Mutating an antibody Fv against a Dabb family protein

The target is a Dabb family protein from Actinomycetota, possibly a single domain of it.

Target sequence: MIRHTVAWKFREGVDAQTEYSVLEELSRFPEEFPAMRGWTIGPNLSDRDDTYTHAFTVDFDTEDELQAYLRSEQHEMYVATRWREVVAARAIVTLEILG

Starting Fv, with VH and VL each numbered sequentially: VH: QVQLVQSGAEVKKPGSSVKVSCKASGGSLNKYPLGWVRQAPGQGLEWVGSVLPAFGLANYARKFQGRVTITADKSSNIAYMELTSLRFEDTAVYYCARRRKLSSSSRGFRGRGGFDVWGQGTTVTVSS VL: QSALTQPPSASGSPGQSVTISCTGTYNDNDDIDYVSWYQQHAGKVPKLMIFEDSNRPSGVPDRFSGSKSGNTASLTVSGLQAEDEADYYCSSVDSKTHRDVFGGGTKLTVL

The predicted pose of the binder on its target:
Amino acid sequence: MIRHTVAWKFREGVDAQTEYSVLEELSRFPEEFPAMRGWTIGPNLSDRDDTYTHAFTVDFDTEDELQAYLRSEQHEMYVATRWREVVAARAIVTLEILG
Amino acid sequence: QVQLVQSGAEVKKPGSSVKVSCKASGGSLNKYPLGWVRQAPGQGLEWVGSVLPAFGLANYARKFQGRVTITADKSSNIAYMELTSLRFEDTAVYYCARRRKLSSSSRGFRGRGGFDVWGQGTTVTVSS
Amino acid sequence: QSALTQPPSASGSPGQSVTISCTGTYNDNDDIDYVSWYQQHAGKVPKLMIFEDSNRPSGVPDRFSGSKSGNTASLTVSGLQAEDEADYYCSSVDSKTHRDVFGGGTKLTVL
Repeated sequence: MIRHTVAWKFREGVDAQTEYSVLEELSRFPEEFPAMRGWTIGPNLSDRDDTYTHAFTVDFDTEDELQAYLRSEQHEMYVATRWREVVAARAIVTLEILG
Repeated sequence: QVQLVQSGAEVKKPGSSVKVSCKASGGSLNKYPLGWVRQAPGQGLEWVGSVLPAFGLANYARKFQGRVTITADKSSNIAYMELTSLRFEDTAVYYCARRRKLSSSSRGFRGRGGFDVWGQGTTVTVSS
Repeated sequence: QSALTQPPSASGSPGQSVTISCTGTYNDNDDIDYVSWYQQHAGKVPKLMIFEDSNRPSGVPDRFSGSKSGNTASLTVSGLQAEDEADYYCSSVDSKTHRDVFGGGTKLTVL
């Protein structure tokens, strides 16, 4: 089981309507990518670190399924045409769930 | 299946405020946007705004910006629409409605589904 | 801001087909986003009839069909029946502002 976590902060100039639409778009990812398991998305509630304001986490059964998602036309198009326009900073953590 | 049940009819004076509730049962509000749509007597449907309950983030029609606040309480599974500085033209039936997910044949993430589950409506009458 | 223009009325006799148009009025280069259609009988809540331009929810008869070409969406009701007499609304989301927009509605009369 592979766990993929992305944390981000929106660019300073992103307005509430754009933030709304991006969060709505991201919430549809499990509908577009059936291999996704345990999709979770929300605001960062930590008062210890505010570098990133939002995160999502999702599981895949295998690394091959994660790579298929990352290389998909839908993912690449979203990153190129939407994500890069609105994200100021991001961190990506991918780990294996040992169990 | 999800059902949306709204609070009862309200009669209000001009200049006052109204807060309409919308409770979901048979499913969580957190997964889908919840919209508010009104219909004045003899008139068409008019979108007021929507909320993403998981984020507590709302989007409003320009006409209502500054007078409307749409919220959701995730723990109680209830959304609210509050409209302030009421006018006679705010007399309408106010509906809450859930936006459905896109079909598997959709064109990606930028599209939006329609409202597939509707509350029964709340009549708000503004009279002196 | 985008607007959706519908004819205020339409009519047909039982068994005929009627088409209701929904035209976007914005200046942008892009297509109208997905169009949905709603049916509303007098005194009732709206019912989703078509979503994603042409898809029918479960339980909607296949005599209701939707299509879109350029800036114009169409709802076609074939084999018209008395219970089809209702108000019909199109809706979409403005791609710039991310706001929902409803058309003004079309009153369908079955003669």

All structures and binding changes here are computed predictions, and none has been checked by measurement.

Round 1. What does reversing a charge in CDR-H3, with VH p.Lys101Asp, do to binding?

Prediction: The variant ranks about level with the parent sequence. Lys101 rests against target Glu31, whereas Asp brings a negative charge close to that acid. A new salt bridge from VH Lys31 to target Glu31 may offset the repulsion. The mutation is not kept.

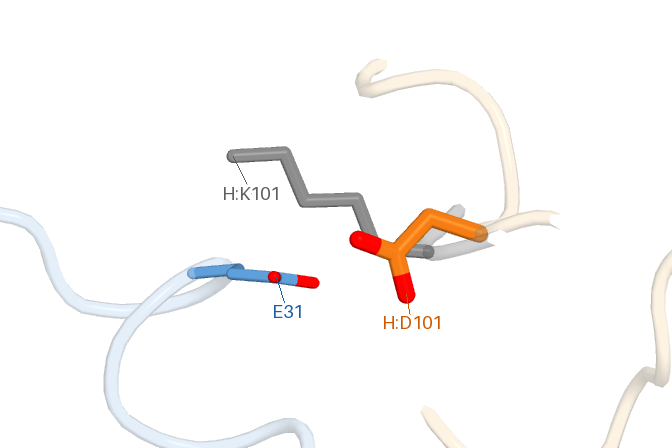
VH p.Lys101Asp beside target Glu31, with the old side chain gray, the new one orange and target residues blue. Only one of the repeated predictions is pictured each time, with dashes for its possible hydrogen bonds; the discussion ignores those that don't recur across predictions.

Round 2. How does removing a charge from CDR-L3, with VL p.Asp94Gln, affect the design?

Prediction: Predicted affinity is essentially unchanged. Neither Asp nor Gln holds a lasting contact with the target, so the charge here probably matters little. The parent sequence stands.

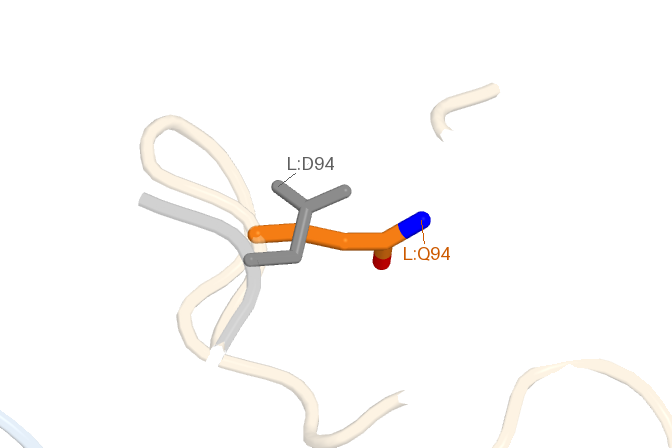
VL p.Asp94Gln, with no target residue near enough to draw.

Round 3. What follows from the CDR-H3 pair VH p.Arg99Lys/p.Gly111Thr?

Prediction: Predicted binding is weaker. Arg99 forms a salt bridge with target Glu24 that the shorter Lys does not maintain. Gly111 hydrogen-bonds through its backbone to target Arg28, which Thr only grazes. VH Arg110 and Arg112 also lose their salt bridges to target Glu25. The loop's hold on this acidic helix seems to loosen, though neither mutation can be blamed alone. Both are dropped.

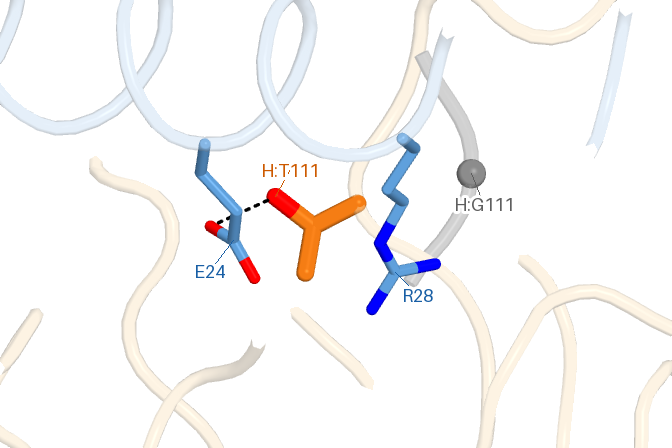
VH p.Gly111Thr with target Glu24 and Arg28.

Round 4. How does the Fv fare with VH p.Gly56Asp in CDR-H2?

Prediction: Predicted affinity rises. Neither residue makes a persistent target contact, so the contacts do not explain the gain. Replacing a flexible glycine might steady the loop between VH Phe55 and Leu57, which both lie against the target. Asp56 joins the parent sequence.

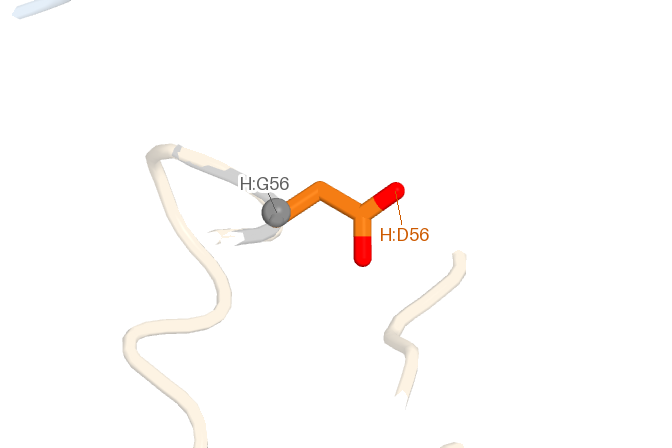
VH p.Gly56Asp, with no target residue within drawing range.

Round 5. What happens when VH p.Phe109Leu replaces an aromatic ring in CDR-H3?

Prediction: The ranking hardly moves. Leu keeps the backbone hydrogen bond to target Arg28 and the packing against target Phe29, Glu32, Phe33 and Tyr78, but gives up target Glu25 and Gln74. VH Arg110 and Arg112 gain packing on target Tyr78 and Glu25, respectively. A smaller hydrophobic side chain appears adequate for this largely aromatic patch. Phe109 stays.

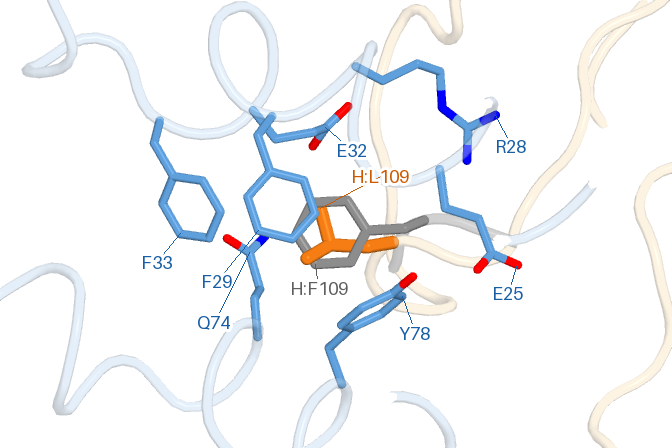
VH p.Phe109Leu among target residues including Arg28, Phe29, Phe33 and Tyr78.

Round 6. What is the effect of exchanging one ring for another in CDR-H2, with VH p.Phe55His?

Prediction: The variant is far less likely to bind, by the model. Phe55 spans from target Leu23, in a helix, to the target's strand residues Ile41, Gly42, Pro43 and His54. His reaches only Leu23 and Ile41. Its smaller, more polar ring probably covers this mostly nonpolar surface poorly, and it is not adopted.

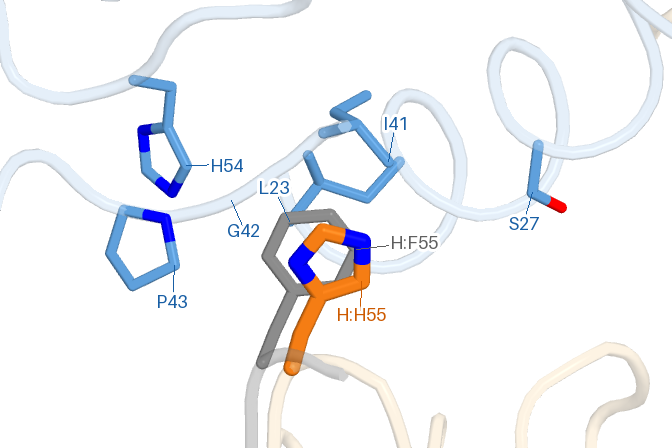
VH p.Phe55His with target Leu23, Ile41, Gly42, Pro43 and His54.

Round 7. How does a neutral amide in CDR-H3, VH p.Lys101Asn, compare with the lysine?

Prediction: Predicted binding is about the same. Asn gives up the packing against target Glu31 and makes a backbone hydrogen bond to target Arg28. The trade looks even, suggesting that the lysine's charge contributes little. The parent sequence keeps Lys101.

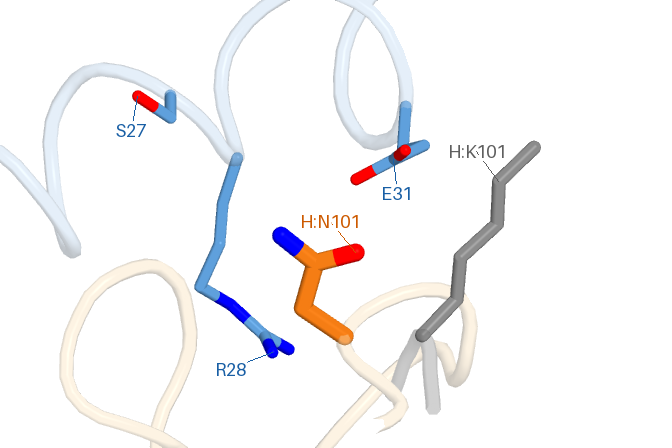
VH p.Lys101Asn near target Ser27, Arg28 and Glu31.

Round 8. What does a different positive side chain, VH p.Lys101Arg, do at that position?

Prediction: There is no clear shift in predicted affinity. Arg lies against target Glu31 as Lys does and adds a salt bridge to it. Meanwhile, VL His98 loses its hydrogen bond to target Ser21, which may cancel the benefit. The parent sequence is unchanged.

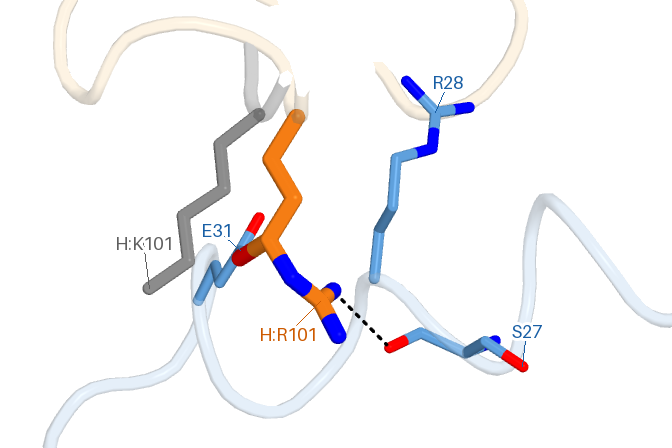
VH p.Lys101Arg near target Ser27, Arg28 and Glu31.

Round 9. What comes of VH p.Val51Thr, which puts a hydroxyl in place of a methyl in CDR-H2?

Prediction: The design ranks worse. Val and Thr both just brush target Tyr20, so direct contact does not account for the decline. VH Arg112 loses its salt bridge to target Glu25, hinting that the polar group disturbs how the loops are supported. Val51 remains.

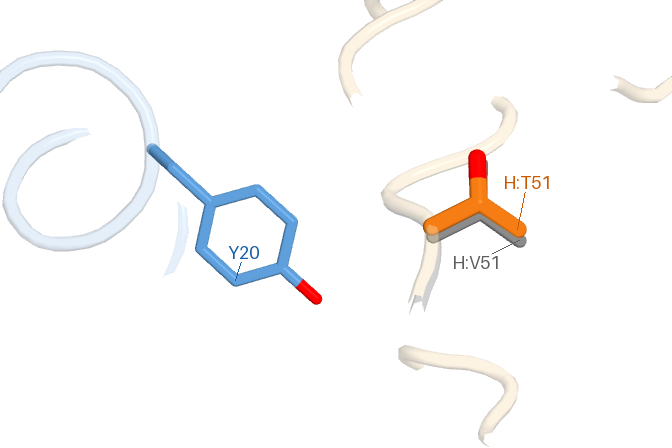
VH p.Val51Thr near target Tyr20.

Round 10. How do amides in CDR-H2 and CDR-L3, VH p.Leu57Asn/VL p.Thr97Gln, change binding?

Prediction: Predicted affinity falls sharply. Leu57 lies against target Glu19 and Tyr20, while Asn leaves both and touches target Leu23. At VL 97, Thr and Gln alike make only glancing contact with target Gln17. A new hydrogen bond from VH Arg112 to target Ser21 does not rescue the pair. Lost hydrophobic cover on target Tyr20 is a plausible cause, but the mutations are not tested separately. Neither is kept.

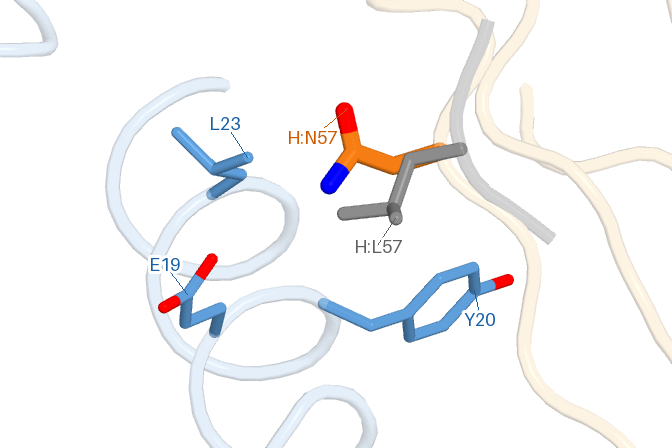
VH p.Leu57Asn with target Glu19, Tyr20 and Leu23.

Round 11. What does shrinking a CDR-H1 side chain, with VH p.Tyr32Asn, do?

Prediction: The variant and the parent sequence rank much alike. Neither Tyr nor Asn engages the target consistently, so the ring seems dispensable for recognition. Tyr32 is left in place.

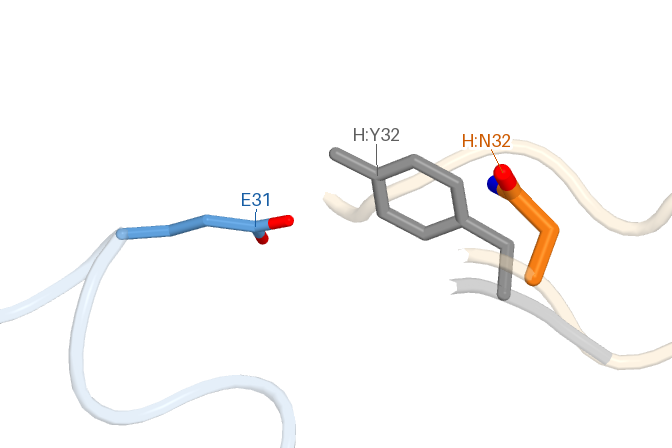
VH p.Tyr32Asn near target Glu31.

Round 12. What results from enlarging residues in CDR-H2 and CDR-L3, with VH p.Ala54Val/VL p.Asp100Glu?

Prediction: Predicted binding is stronger. Ala54 only skims target Pro43, and Val extends that light touch to target Ile41 and Gly42, next to VH Phe55. VL 100 has no lasting target contact as either acid. VH Leu102 also gains a backbone hydrogen bond to target Glu31. Extra nonpolar bulk beside the strand may help, but the credit cannot be divided. Both mutations enter the parent sequence.

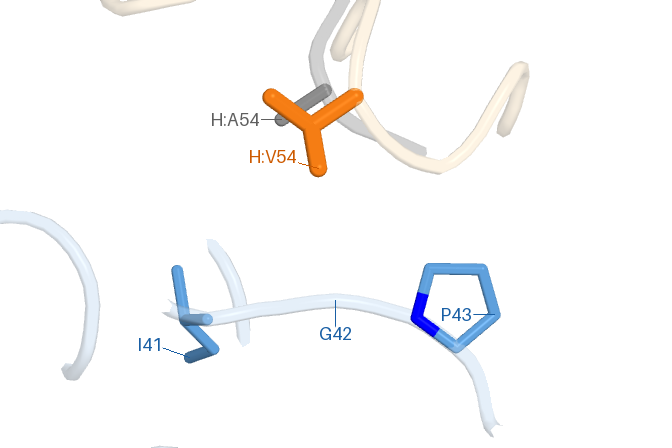
VH p.Ala54Val beside target Ile41, Gly42 and Pro43.

Round 13. How does VH p.Lys101Arg fare in this parent sequence?

Prediction: The variant is more likely to bind, by the model. Arg again keeps the lysine's packing on target Glu31 and adds a salt bridge, and now also hydrogen-bonds to the backbone of target Ser27. Its guanidinium group can serve several partners at once.

Elsewhere in CDR-H3, VH Ser105 gains a backbone hydrogen bond to target Glu32, and VH Gly108 takes over from VH Gly111 in bonding to target Arg28. VH Arg99 also escapes its like-charge proximity to that arginine. Since the same mutation is neutral in round 8, its value seems to depend on the surrounding sequence and the loop's fit. Arg101 is carried forward.

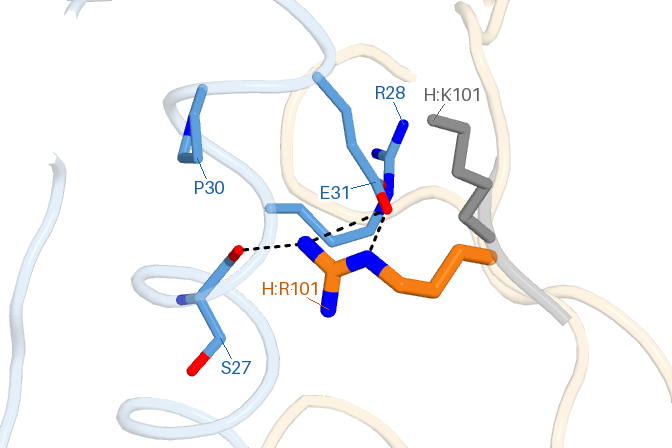
VH p.Lys101Arg with target Ser27, Arg28, Pro30 and Glu31.

Round 14. What does adding a hydroxyl to the CDR-H3 ring, with VH p.Phe109Tyr, do?

Prediction: Predicted affinity falls. Tyr leaves target Phe29, Glu32, Phe33 and Gln74, keeps target Tyr78 and moves against target Glu25 and Arg82. It hydrogen-bonds to target Thr81 and, through the backbone, to target Arg28, but the backbone bonds of VH Ser105 and Gly108 disappear. The hydroxyl may draw the ring out of the hydrophobic site that both Phe and Leu occupy. Phe109 is retained.

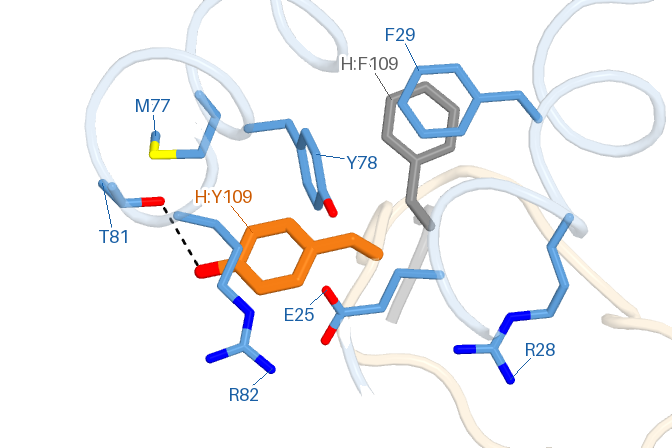
VH p.Phe109Tyr among target residues including Glu25, Phe29, Tyr78, Thr81 and Arg82.

Round 15. How does a branched hydrophobic residue in CDR-H2, VH p.Phe55Ile, perform?

Prediction: It ranks far worse. Ile keeps only target Leu23 and loses the strand contacts that Phe makes. The pose also shifts: VH Leu57, Arg99 and Leu102 lose their contacts with target Glu19, Glu24 and Arg28, respectively, and new backbone hydrogen bonds elsewhere do not compensate. Taken with the His variant, this suggests that the site needs both the breadth and the nonpolar character of Phe, which stays.

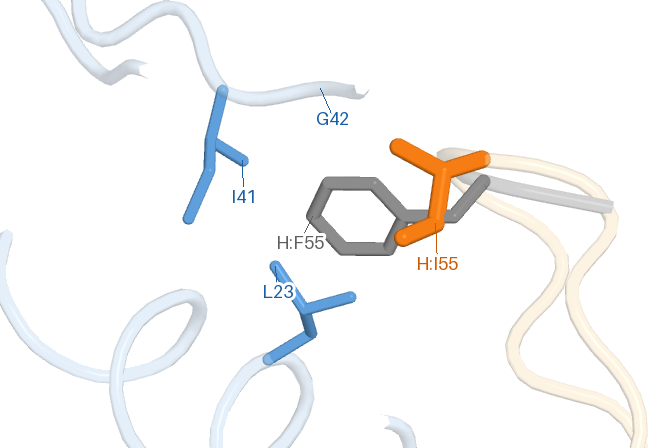
VH p.Phe55Ile with target Leu23, Ile41 and Gly42, the old binder superimposed on the new pose.

Round 16. What happens when VH p.Leu52Phe puts a larger hydrophobic side chain in CDR-H2?

Prediction: Predicted binding is much weaker. Phe meets target Tyr20, Leu23 and Glu24, just as Leu does. However, VH Phe55 loses its packing on target Pro43, and VH Arg101 its packing on target Glu31. The ring may be too bulky for this spot on the helix, pushing other contacts apart. Leu52 is kept.

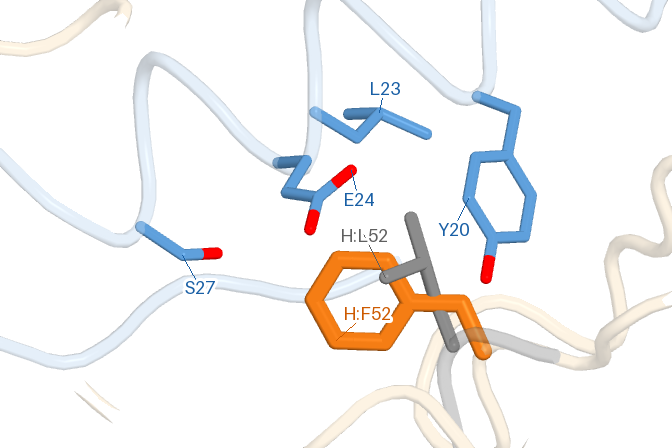
VH p.Leu52Phe against target Tyr20, Leu23, Glu24 and Ser27.

Round 17. What is the outcome of the CDR-H2 pair VH p.Leu52Glu/p.Phe55Val?

Prediction: The design ranks far below the parent sequence. No reliable binding pose emerges, so its contacts are unknown. Glu would put a negative charge where Leu rests against target Tyr20, Leu23 and the acidic Glu24, and Val would offer much less surface than Phe. Either change could contribute, and both are discarded.

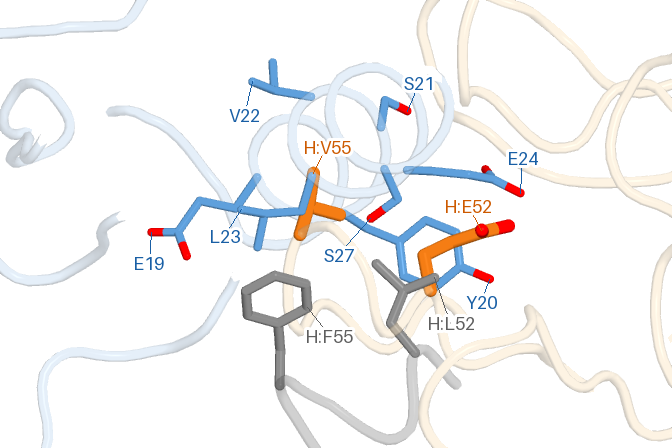
VH p.Leu52Glu/p.Phe55Val laid onto the earlier design's pose, near target residues including Tyr20, Leu23 and Glu24.

Round 18. How does a nonpolar residue in CDR-H3, VH p.Arg101Leu, compare with the arginine?

Prediction: Predicted affinity drops. Leu still rests on target Glu31 but can form neither the salt bridge nor the side-chain hydrogen bond to target Ser27. The backbone bond from VH Ser105 to target Glu32 also goes, while that from VH Gly111 to target Arg28 returns. In this parent sequence, the arginine's polar contacts appear to matter beyond packing alone. Arg101 stays.

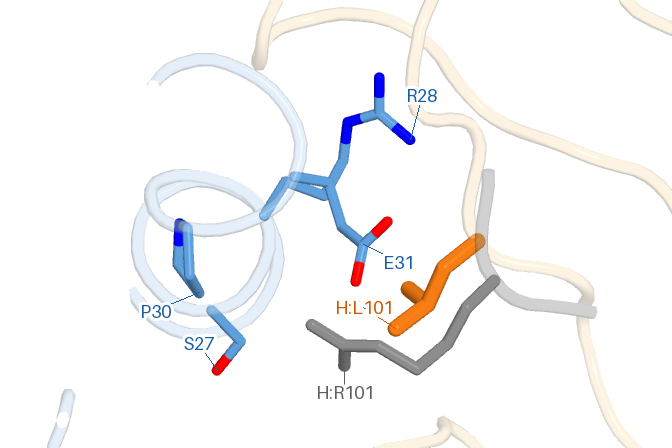
VH p.Arg101Leu with target Ser27, Arg28, Pro30 and Glu31.

The best design overall comes from round 13 and carries VH p.Ala54Val/p.Gly56Asp/p.Lys101Arg and VL p.Asp100Glu. It ranks far better than the starting Fv, and its interface is predicted with confidence.

Final sequence: VH: QVQLVQSGAEVKKPGSSVKVSCKASGGSLNKYPLGWVRQAPGQGLEWVGSVLPVFDLANYARKFQGRVTITADKSSNIAYMELTSLRFEDTAVYYCARRRRLSSSSRGFRGRGGFDVWGQGTTVTVSS VL: QSALTQPPSASGSPGQSVTISCTGTYNDNDDIDYVSWYQQHAGKVPKLMIFEDSNRPSGVPDRFSGSKSGNTASLTVSGLQAEDEADYYCSSVDSKTHREVFGGGTKLTVL

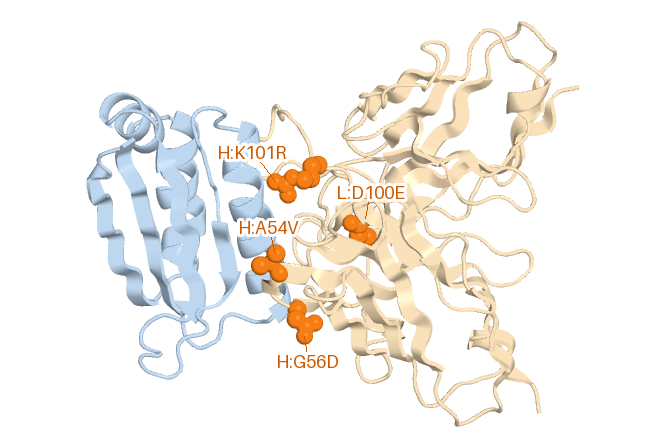
The whole final complex, with the target pale blue, the binder pale orange and side chains that differ from the start as orange spheres.

The predictions favor a closely fitted, hydrophobic CDR-H2. VH 55 needs Phe to reach from target Leu23 to the strands, and VH 52 prefers Leu against target Tyr20, Leu23 and Glu24. Leu at VH 57 also looks useful, though it is changed only in a pair. Around these, the model favors Val at VH 51, Asp at VH 56, and VH Val54 together with VL Glu100.

In CDR-H3, the favored design meets the target's acids with arginines: VH Arg99 and Arg112 at target Glu24 and Glu25, and VH Arg101 at target Glu31, where the benefit depends on context. VH 109 suits a nonpolar side chain, Phe or Leu, against target Phe29, Phe33 and Tyr78. The light chain's direct contribution is small, with VL His98 meeting target Ser21.

The predictions argue against smaller or more polar residues at VH 55, extra bulk at VH 52, Thr at VH 51, Tyr at VH 109, Leu in place of VH Arg101, and changing VH Arg99 and Gly111 together to Lys and Thr. Above all, they favor preserving the hydrophobic fit of CDR-H2, since new hydrogen bonds elsewhere do not make up for its loss.